Side-chain replacements in a minibinder against a bacterial DZANK-type domain-containing protein

Target sequence: MNHMKRYALCPVCNFFVPAESEEQFCPICGAKLIRECLHCGKPITNPYDRFCPFCGEPYRKKHSRGKSKGKNL

Starting binder, 81 residues: SLNMQLAKLEETLEILKRIYNELKKRGQESEQSDNQVEMAEDNIRKAKTLMPKGKAKVIATITIILTDLITSLIKKIKALQ

In silico complex, binder last:
Amino acid sequence: MNHMKRYALCPVCNFFVPAESEEQFCPICGAKLIRECLHCGKPITNPYDRFCPFCGEPYRKKHSRGKSKGKNL
Amino acid sequence: SLNMQLAKLEETLEILKRIYNELKKRGQESEQSDNQVEMAEDNIRKAKTLMPKGKAKVIATITIILTDLITSLIKKIKALQ
């Protein structure tokens, strides 16, 4: 049985909610929440992952290669 | 109250951090647990910044995700022990 929970997360900060939440924008920083990986389009099922388990791209900008600014915000 | 809920969540996180730091000394580090601690610390800081600004709805949302984070972290730490 593959009832996997889905999430919406902020690609800028550490905010997330269940995907069925009404939130369209992060209430902390205002960025548009994502419900799928921006690179491969797979749904987000573990909001604690730094990287998409299907394609390896980071969910959040602070974990992009060569970027460390704002990682504590 | 939200202030009391946040304080209890922060206290719980401090205890979990101490346990997790001992596990890391034994080589029991996990990327997911490292990220969960970082996320919890950041969300606590944000909630504290917002508390004097009267952002009760946002802070309440943060306490819900902190509870989820802390619950998940407890389960992960138990699995590492």

The site combined a strand region around the target's Phe16 with loops carrying Asn14, Phe15, Pro27, Ile28, Tyr48 and Arg50. The binder faced it with its second and third helices. All structures and outcomes here were computed, with binding judged from modelled complexes and never measured. Each trial made its replacements in the binder and was compared with the running best, initially the starting design.

The first trial changed glutamine 32 to tyrosine and was predicted to be strongly deleterious. Gln32, in helix 2, had rested against the target's Tyr48, but the variant gave no reliable model of the complex. An aromatic ring may have been too bulky or rigid there.

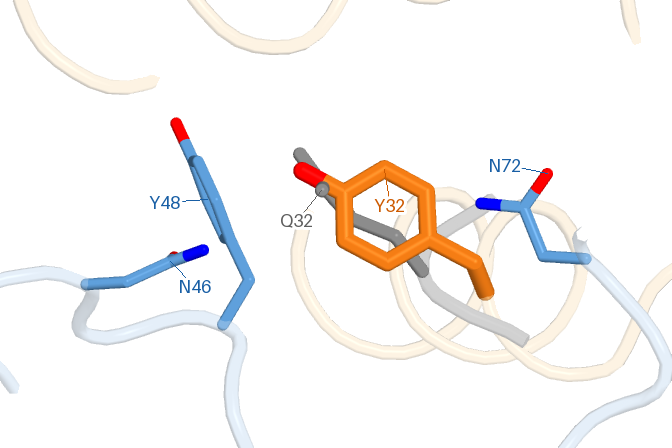
Glutamine 32 to tyrosine near the target's Asn46 and Tyr48, with the old side chain gray, the new one orange and target residues blue. Dashes in these pictures mark polar contacts in a single prediction; a bond that most other predictions lack is treated as absent in the text.

Replacing asparagine 43 with leucine in helix 2 outperformed the starting design in silico by a wide margin. Asn43 had only grazed the target's Asn14 and Ile28, whereas leucine settled against Asn14. A similarly sized nonpolar side chain probably filled this space without burying an amide that lacked a partner. This became the running best.

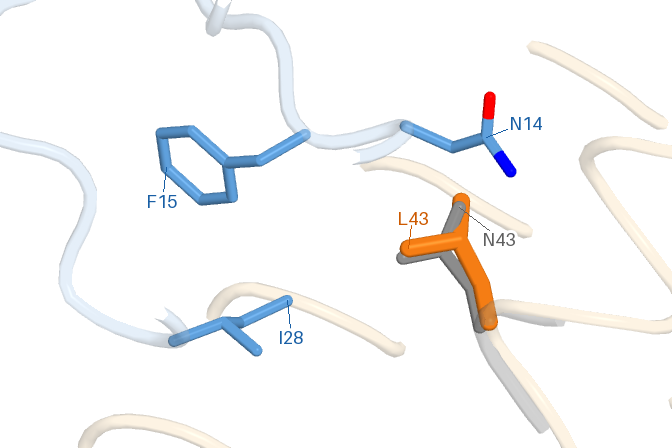
Asparagine 43 to leucine, with the target's Asn14, Phe15 and Ile28.

Changing glutamate 38 to alanine was predicted to be highly deleterious. This helix 2 glutamate had formed a salt bridge with the target's Arg50, which a methyl group cannot do. No dependable binding mode emerged, suggesting that the charge pair helped position the helix.

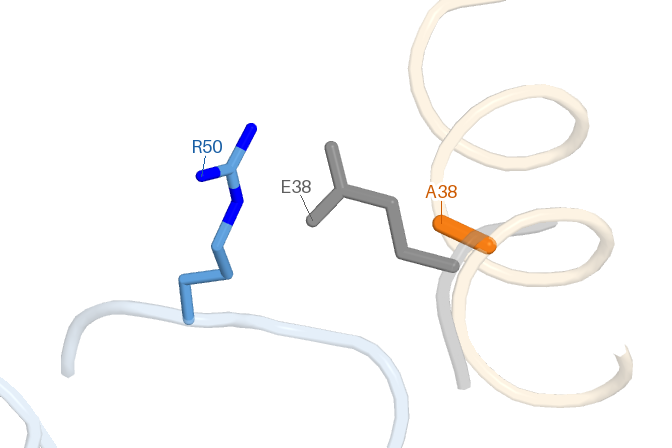
Glutamate 38 to alanine beside the target's Arg50.

Glutamate 38 to proline also underperformed badly in silico, again leaving the binder's placement uncertain. Proline tends to disrupt helices, but since alanine fared poorly too, the missing salt bridge to the target's Arg50 was the simplest shared explanation.

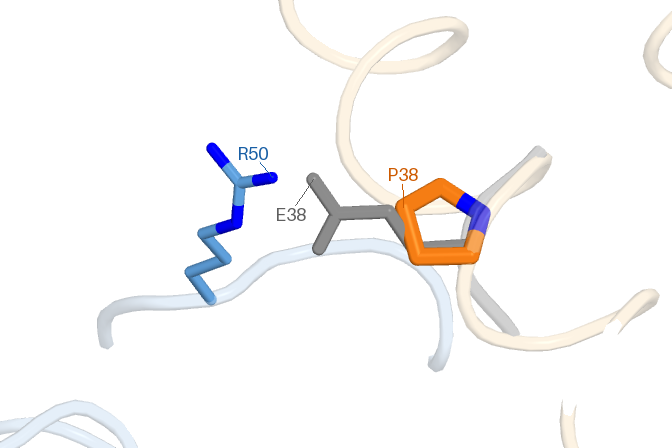
Glutamate 38 to proline, overlaid on the earlier pose, with the target's Arg50.

The next trial combined leucine 43 to asparagine with isoleucine 65 to tyrosine, and the pair was predicted to be severely deleterious. Leu43 had contacted the target's Asn14, while Ile65, in helix 3, had lain against Phe15 and Phe16. The variant could not be placed with confidence. Undoing the earlier gain presumably hurt, and tyrosine may have crowded the phenylalanines, but its effect was not isolated.

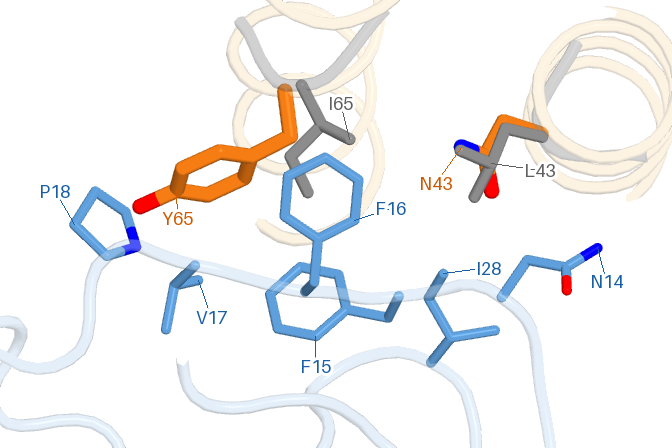
Leucine 43 to asparagine and isoleucine 65 to tyrosine, with target residues including Asn14, Phe15, Phe16 and Ile28.

With threonine 61 changed to valine in helix 3, the design underperformed in silico. Both side chains touched the target's Phe15, so the contacts did not explain the drop. The two are nearly identical in shape, which hinted at some role for the threonine hydroxyl.

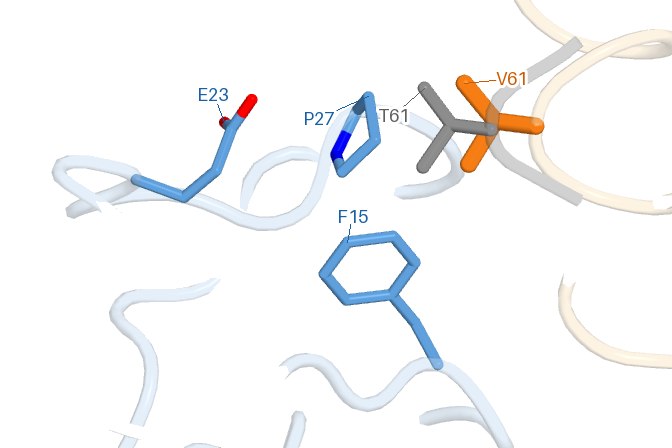
Threonine 61 to valine, with the target's Phe15, Glu23 and Pro27.

Leucine 69 to alanine, further along helix 3, was predicted to be deleterious. Leucine had leaned on the target's Tyr48. Alanine still touched that residue and added a hydrogen bond to it through the binder's backbone, but this apparently did not make up for the smaller hydrophobic side chain.

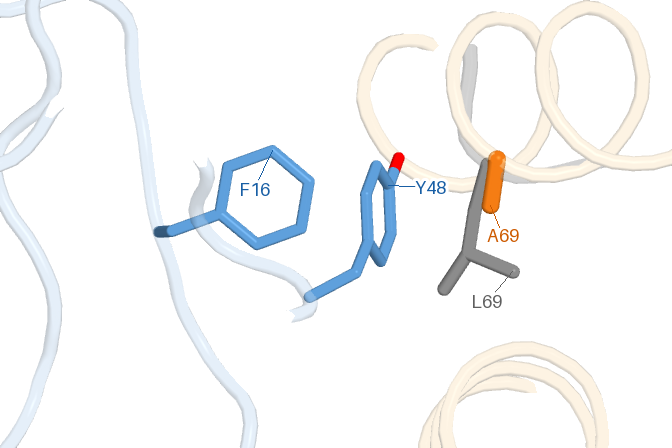
Leucine 69 to alanine near the target's Phe16 and Tyr48.

A large in silico underperformance followed the replacement of aspartate 42 with leucine. The helix 2 aspartate had hydrogen-bonded to the target's Asn14, and the variant yielded no trustworthy complex. Leucine has no group to accept that bond, so the substitution that suited position 43 probably removed a useful polar anchor one residue away.

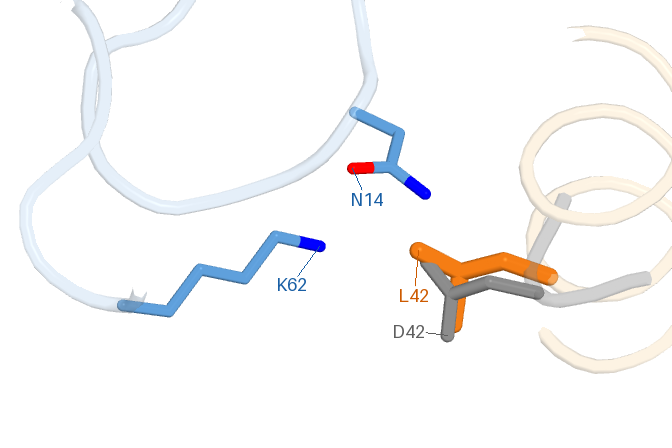
Aspartate 42 to leucine, with the target's Asn14 and Lys62.

Leucine 43 to lysine was predicted to be strongly deleterious. Where leucine had fitted against the target's Asn14, lysine left the binding mode unresolved. A charge may have been costly to bury here, and the target's nearby side chains offered no obvious acidic partner.

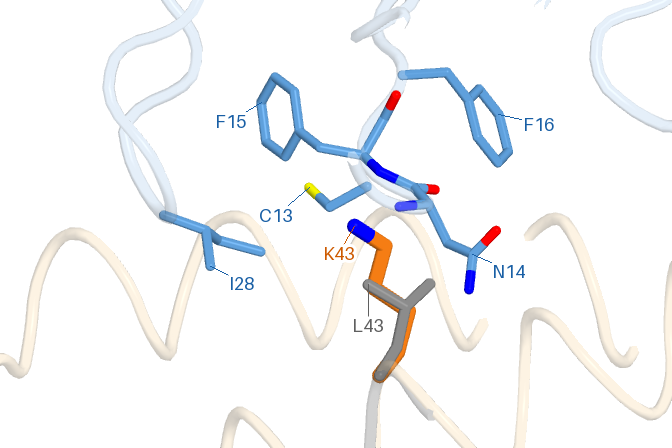
Leucine 43 to lysine, overlaid on the earlier pose, with the target's Asn14, Phe15 and Ile28.

Glutamine 32 to arginine together with asparagine 35 to glycine underperformed heavily in silico. Gln32 had touched the target's Tyr48, and Asn35 had hydrogen-bonded to both the Tyr48 backbone and Arg50. No convincing complex was found. Glycine cannot make those side-chain bonds and loosens helices, while arginine might be repelled by Arg50, so either replacement could have been responsible.

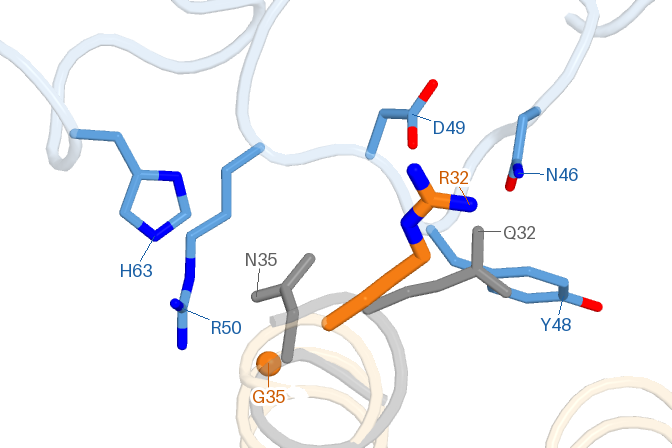
Glutamine 32 to arginine and asparagine 35 to glycine, overlaid on the earlier pose, with the target's Asn46, Tyr48 and Arg50.

Pairing glutamate 11 to lysine with serine 72 to aspartate was predicted to be highly beneficial. Position 11, in helix 1, had no lasting contact with the target in either form. Position 72, in helix 3, lay against the target's Tyr48 before and after, and the backbone of binder Leu69 gained a hydrogen bond to that tyrosine. The helix may have seated better there, though the contacts hardly accounted for so large a gain and neither replacement was tested alone. Both were carried into the running best.

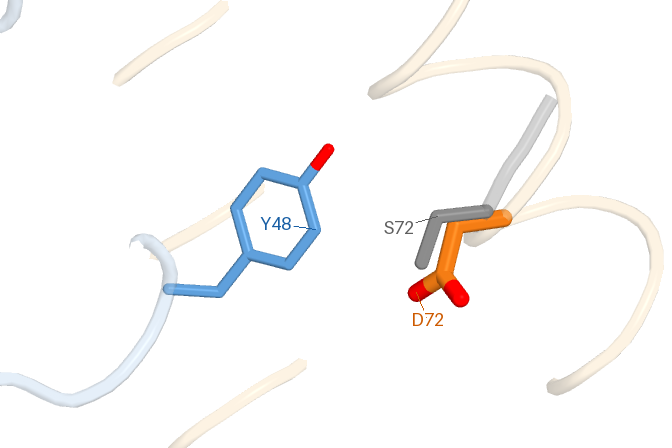
Serine 72 to aspartate beside the target's Tyr48.

Glycine 54 to glutamine, at the beginning of helix 3, outperformed the running best in silico. Glycine had made no consistent contact, whereas glutamine reached the target's Pro27. The binder's Lys57 also gained packing and a salt bridge with the target's Glu23. Elsewhere, binder Gln32 switched its hydrogen bond from the target's Asp49 to Asn46, and binder Glu31 lost contact with the target's Arg50 and Phe51. The added reach, and perhaps a steadier helix, seemed to outweigh those losses. The replacement was kept.

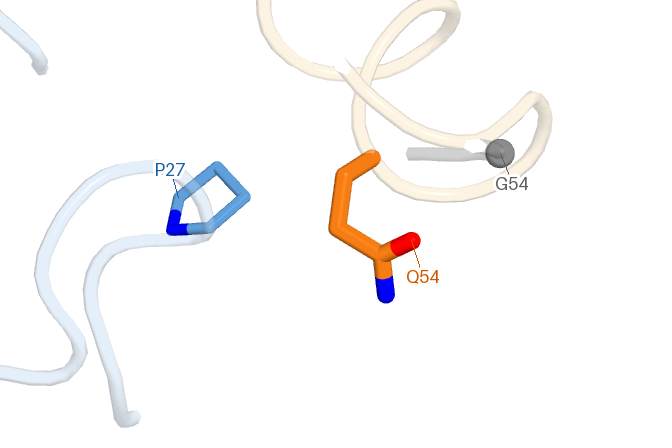
Glycine 54 to glutamine near the target's Pro27, with the old binder overlaid on the new pose.

Isoleucine 65 to glutamate was predicted to be neutral and was not adopted. Isoleucine by now lay against the target's Phe16 and Tyr48, and glutamate touched both as well. Its methylene groups may have supplied the packing while the carboxylate stayed within reach of water.

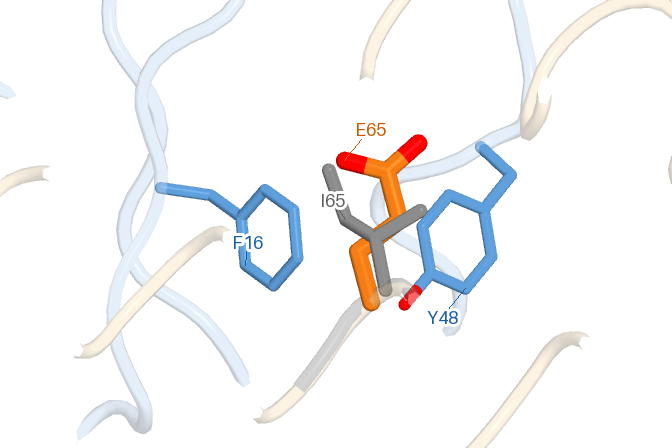
Isoleucine 65 to glutamate, with the target's Phe16 and Tyr48.

When methionine 39 was changed to isoleucine in helix 2, the predicted effect was again neutral. Methionine had spanned the target's Asn14, Phe16 and Tyr48, and the shorter isoleucine retained Asn14 and Tyr48. Reaching Phe16 from here therefore seemed dispensable. Methionine stayed in the running best.

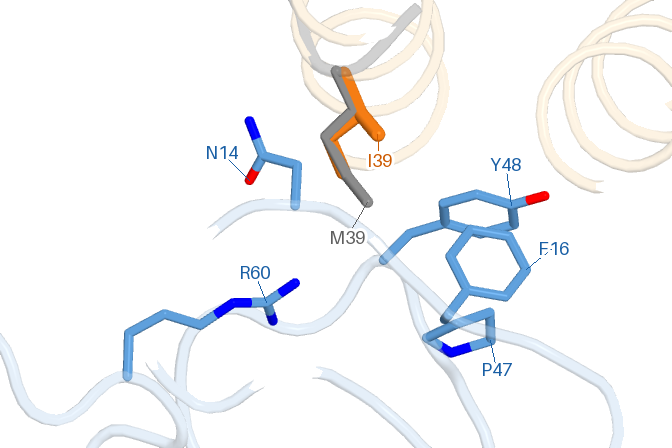
Methionine 39 to isoleucine, with target residues including Asn14, Phe16 and Tyr48.

Isoleucine 65 to valine performed about level with the running best in silico. Valine preserved the contacts with the target's Phe16 and Tyr48 despite having one carbon fewer, suggesting that the extra carbon contributed little. It was not carried forward.

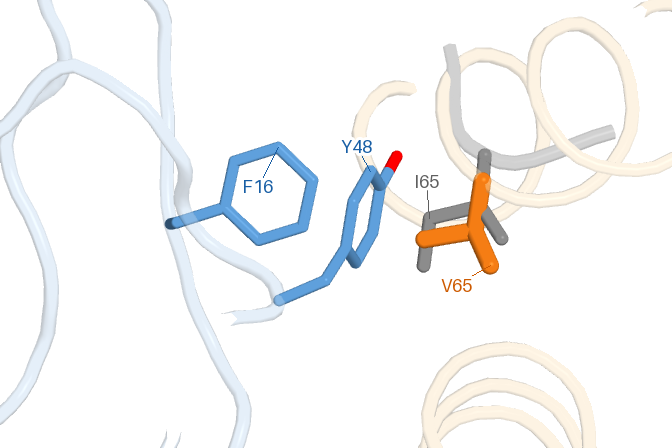
Isoleucine 65 to valine, with the target's Phe16 and Tyr48.

The replacement of leucine 43 with tyrosine was predicted to be deleterious. Leucine had touched the target's Asn14, while tyrosine packed against Asn14, Phe15 and Ile28 and hydrogen-bonded to the backbone of the first two. However, binder Val58 lost its contact with Phe15. The ring may have won its contacts by displacing helix 3, a reminder that touching more residues need not mean a better fit.

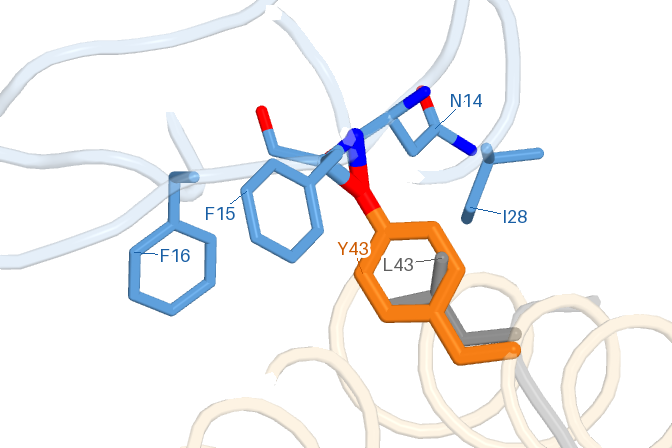
Leucine 43 to tyrosine among the target's Asn14, Phe15, Phe16 and Ile28.

Valine 58 to tryptophan combined with isoleucine 64 to threonine, both in helix 3, underperformed in silico. Valine had nestled against the target's Phe15 and Ile28, but tryptophan only brushed Phe15 and Pro27. Isoleucine had covered Phe16 and Pro18, whereas threonine made no persistent contact. The binder's Gln54 and Lys57 also lost their packing against Pro27. Too much bulk at one position and too little at the other could each have loosened the helix, and the trial did not separate them.

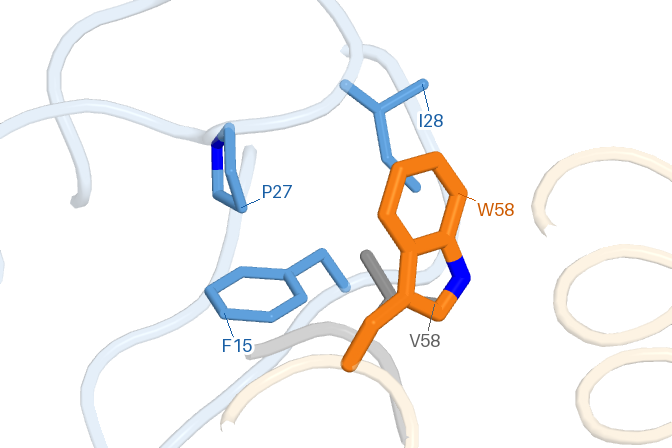
Valine 58 to tryptophan, with the target's Phe15, Pro27 and Ile28.

Isoleucine 65 to threonine was predicted to be neutral. Threonine kept the contact with the target's Tyr48 and gave up Phe16. Together with glutamate and valine, this suggested that the position tolerated varied small or medium side chains. Isoleucine was retained.

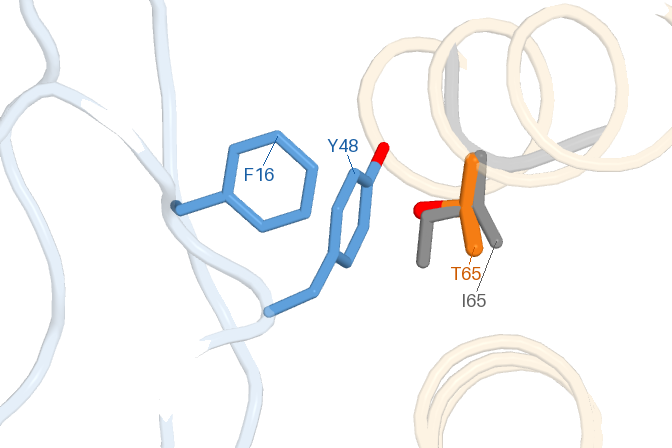
Isoleucine 65 to threonine, with the target's Phe16 and Tyr48.

The best design overall carried glutamate 11 to lysine, asparagine 43 to leucine, glycine 54 to glutamine and serine 72 to aspartate. It far outperformed the starting design in silico, and its interface was predicted with confidence.

Final binder: SLNMQLAKLEKTLEILKRIYNELKKRGQESEQSDNQVEMAEDLIRKAKTLMPKQKAKVIATITIILTDLITDLIKKIKALQ

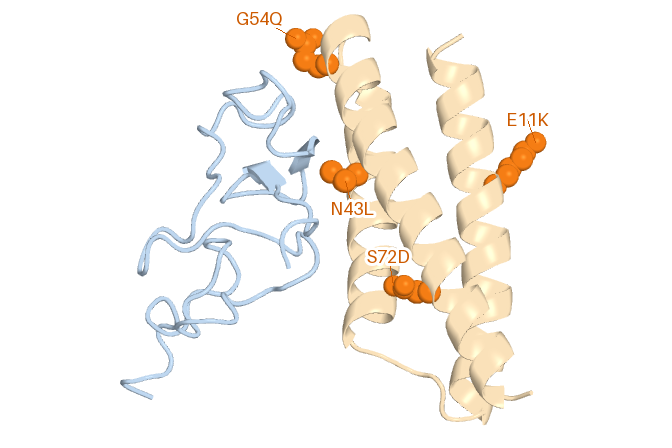
The final complex, with the target pale blue, the binder pale orange and the side chains that differ from the start as orange spheres.

For this target, the predictions favored polar anchors on binder helix 2: glutamate at 38 for the target's Arg50 and aspartate at 42 for Asn14, with a medium-sized nonpolar leucine at 43. Binder Gln32 and Asn35 hydrogen-bonded to the target loop running from Asn46 to Arg50, though Asn35 was never replaced alone. On helix 3, they favored glutamine at 54 against the target's Pro27, threonine at 61, which in the final model hydrogen-bonded to the Phe16 backbone, and leucine over alanine at 69. Binder Val58 and Ile64 covered the hydrophobic patch of Phe15, Phe16, Pro18 and Ile28, while Lys57 paired with the target's Glu23 and Asp68 bonded to its Tyr48. Binder Lys11 and Asp72 were favored as a pair, and positions 39 and 65 allowed some latitude.

The predictions argued against removing the acids at binder positions 38 and 42, placing lysine at 43, or putting tyrosine at 32 or 43. Large aromatics at 58 and 65 also looked unpromising, although each was tried only alongside another replacement.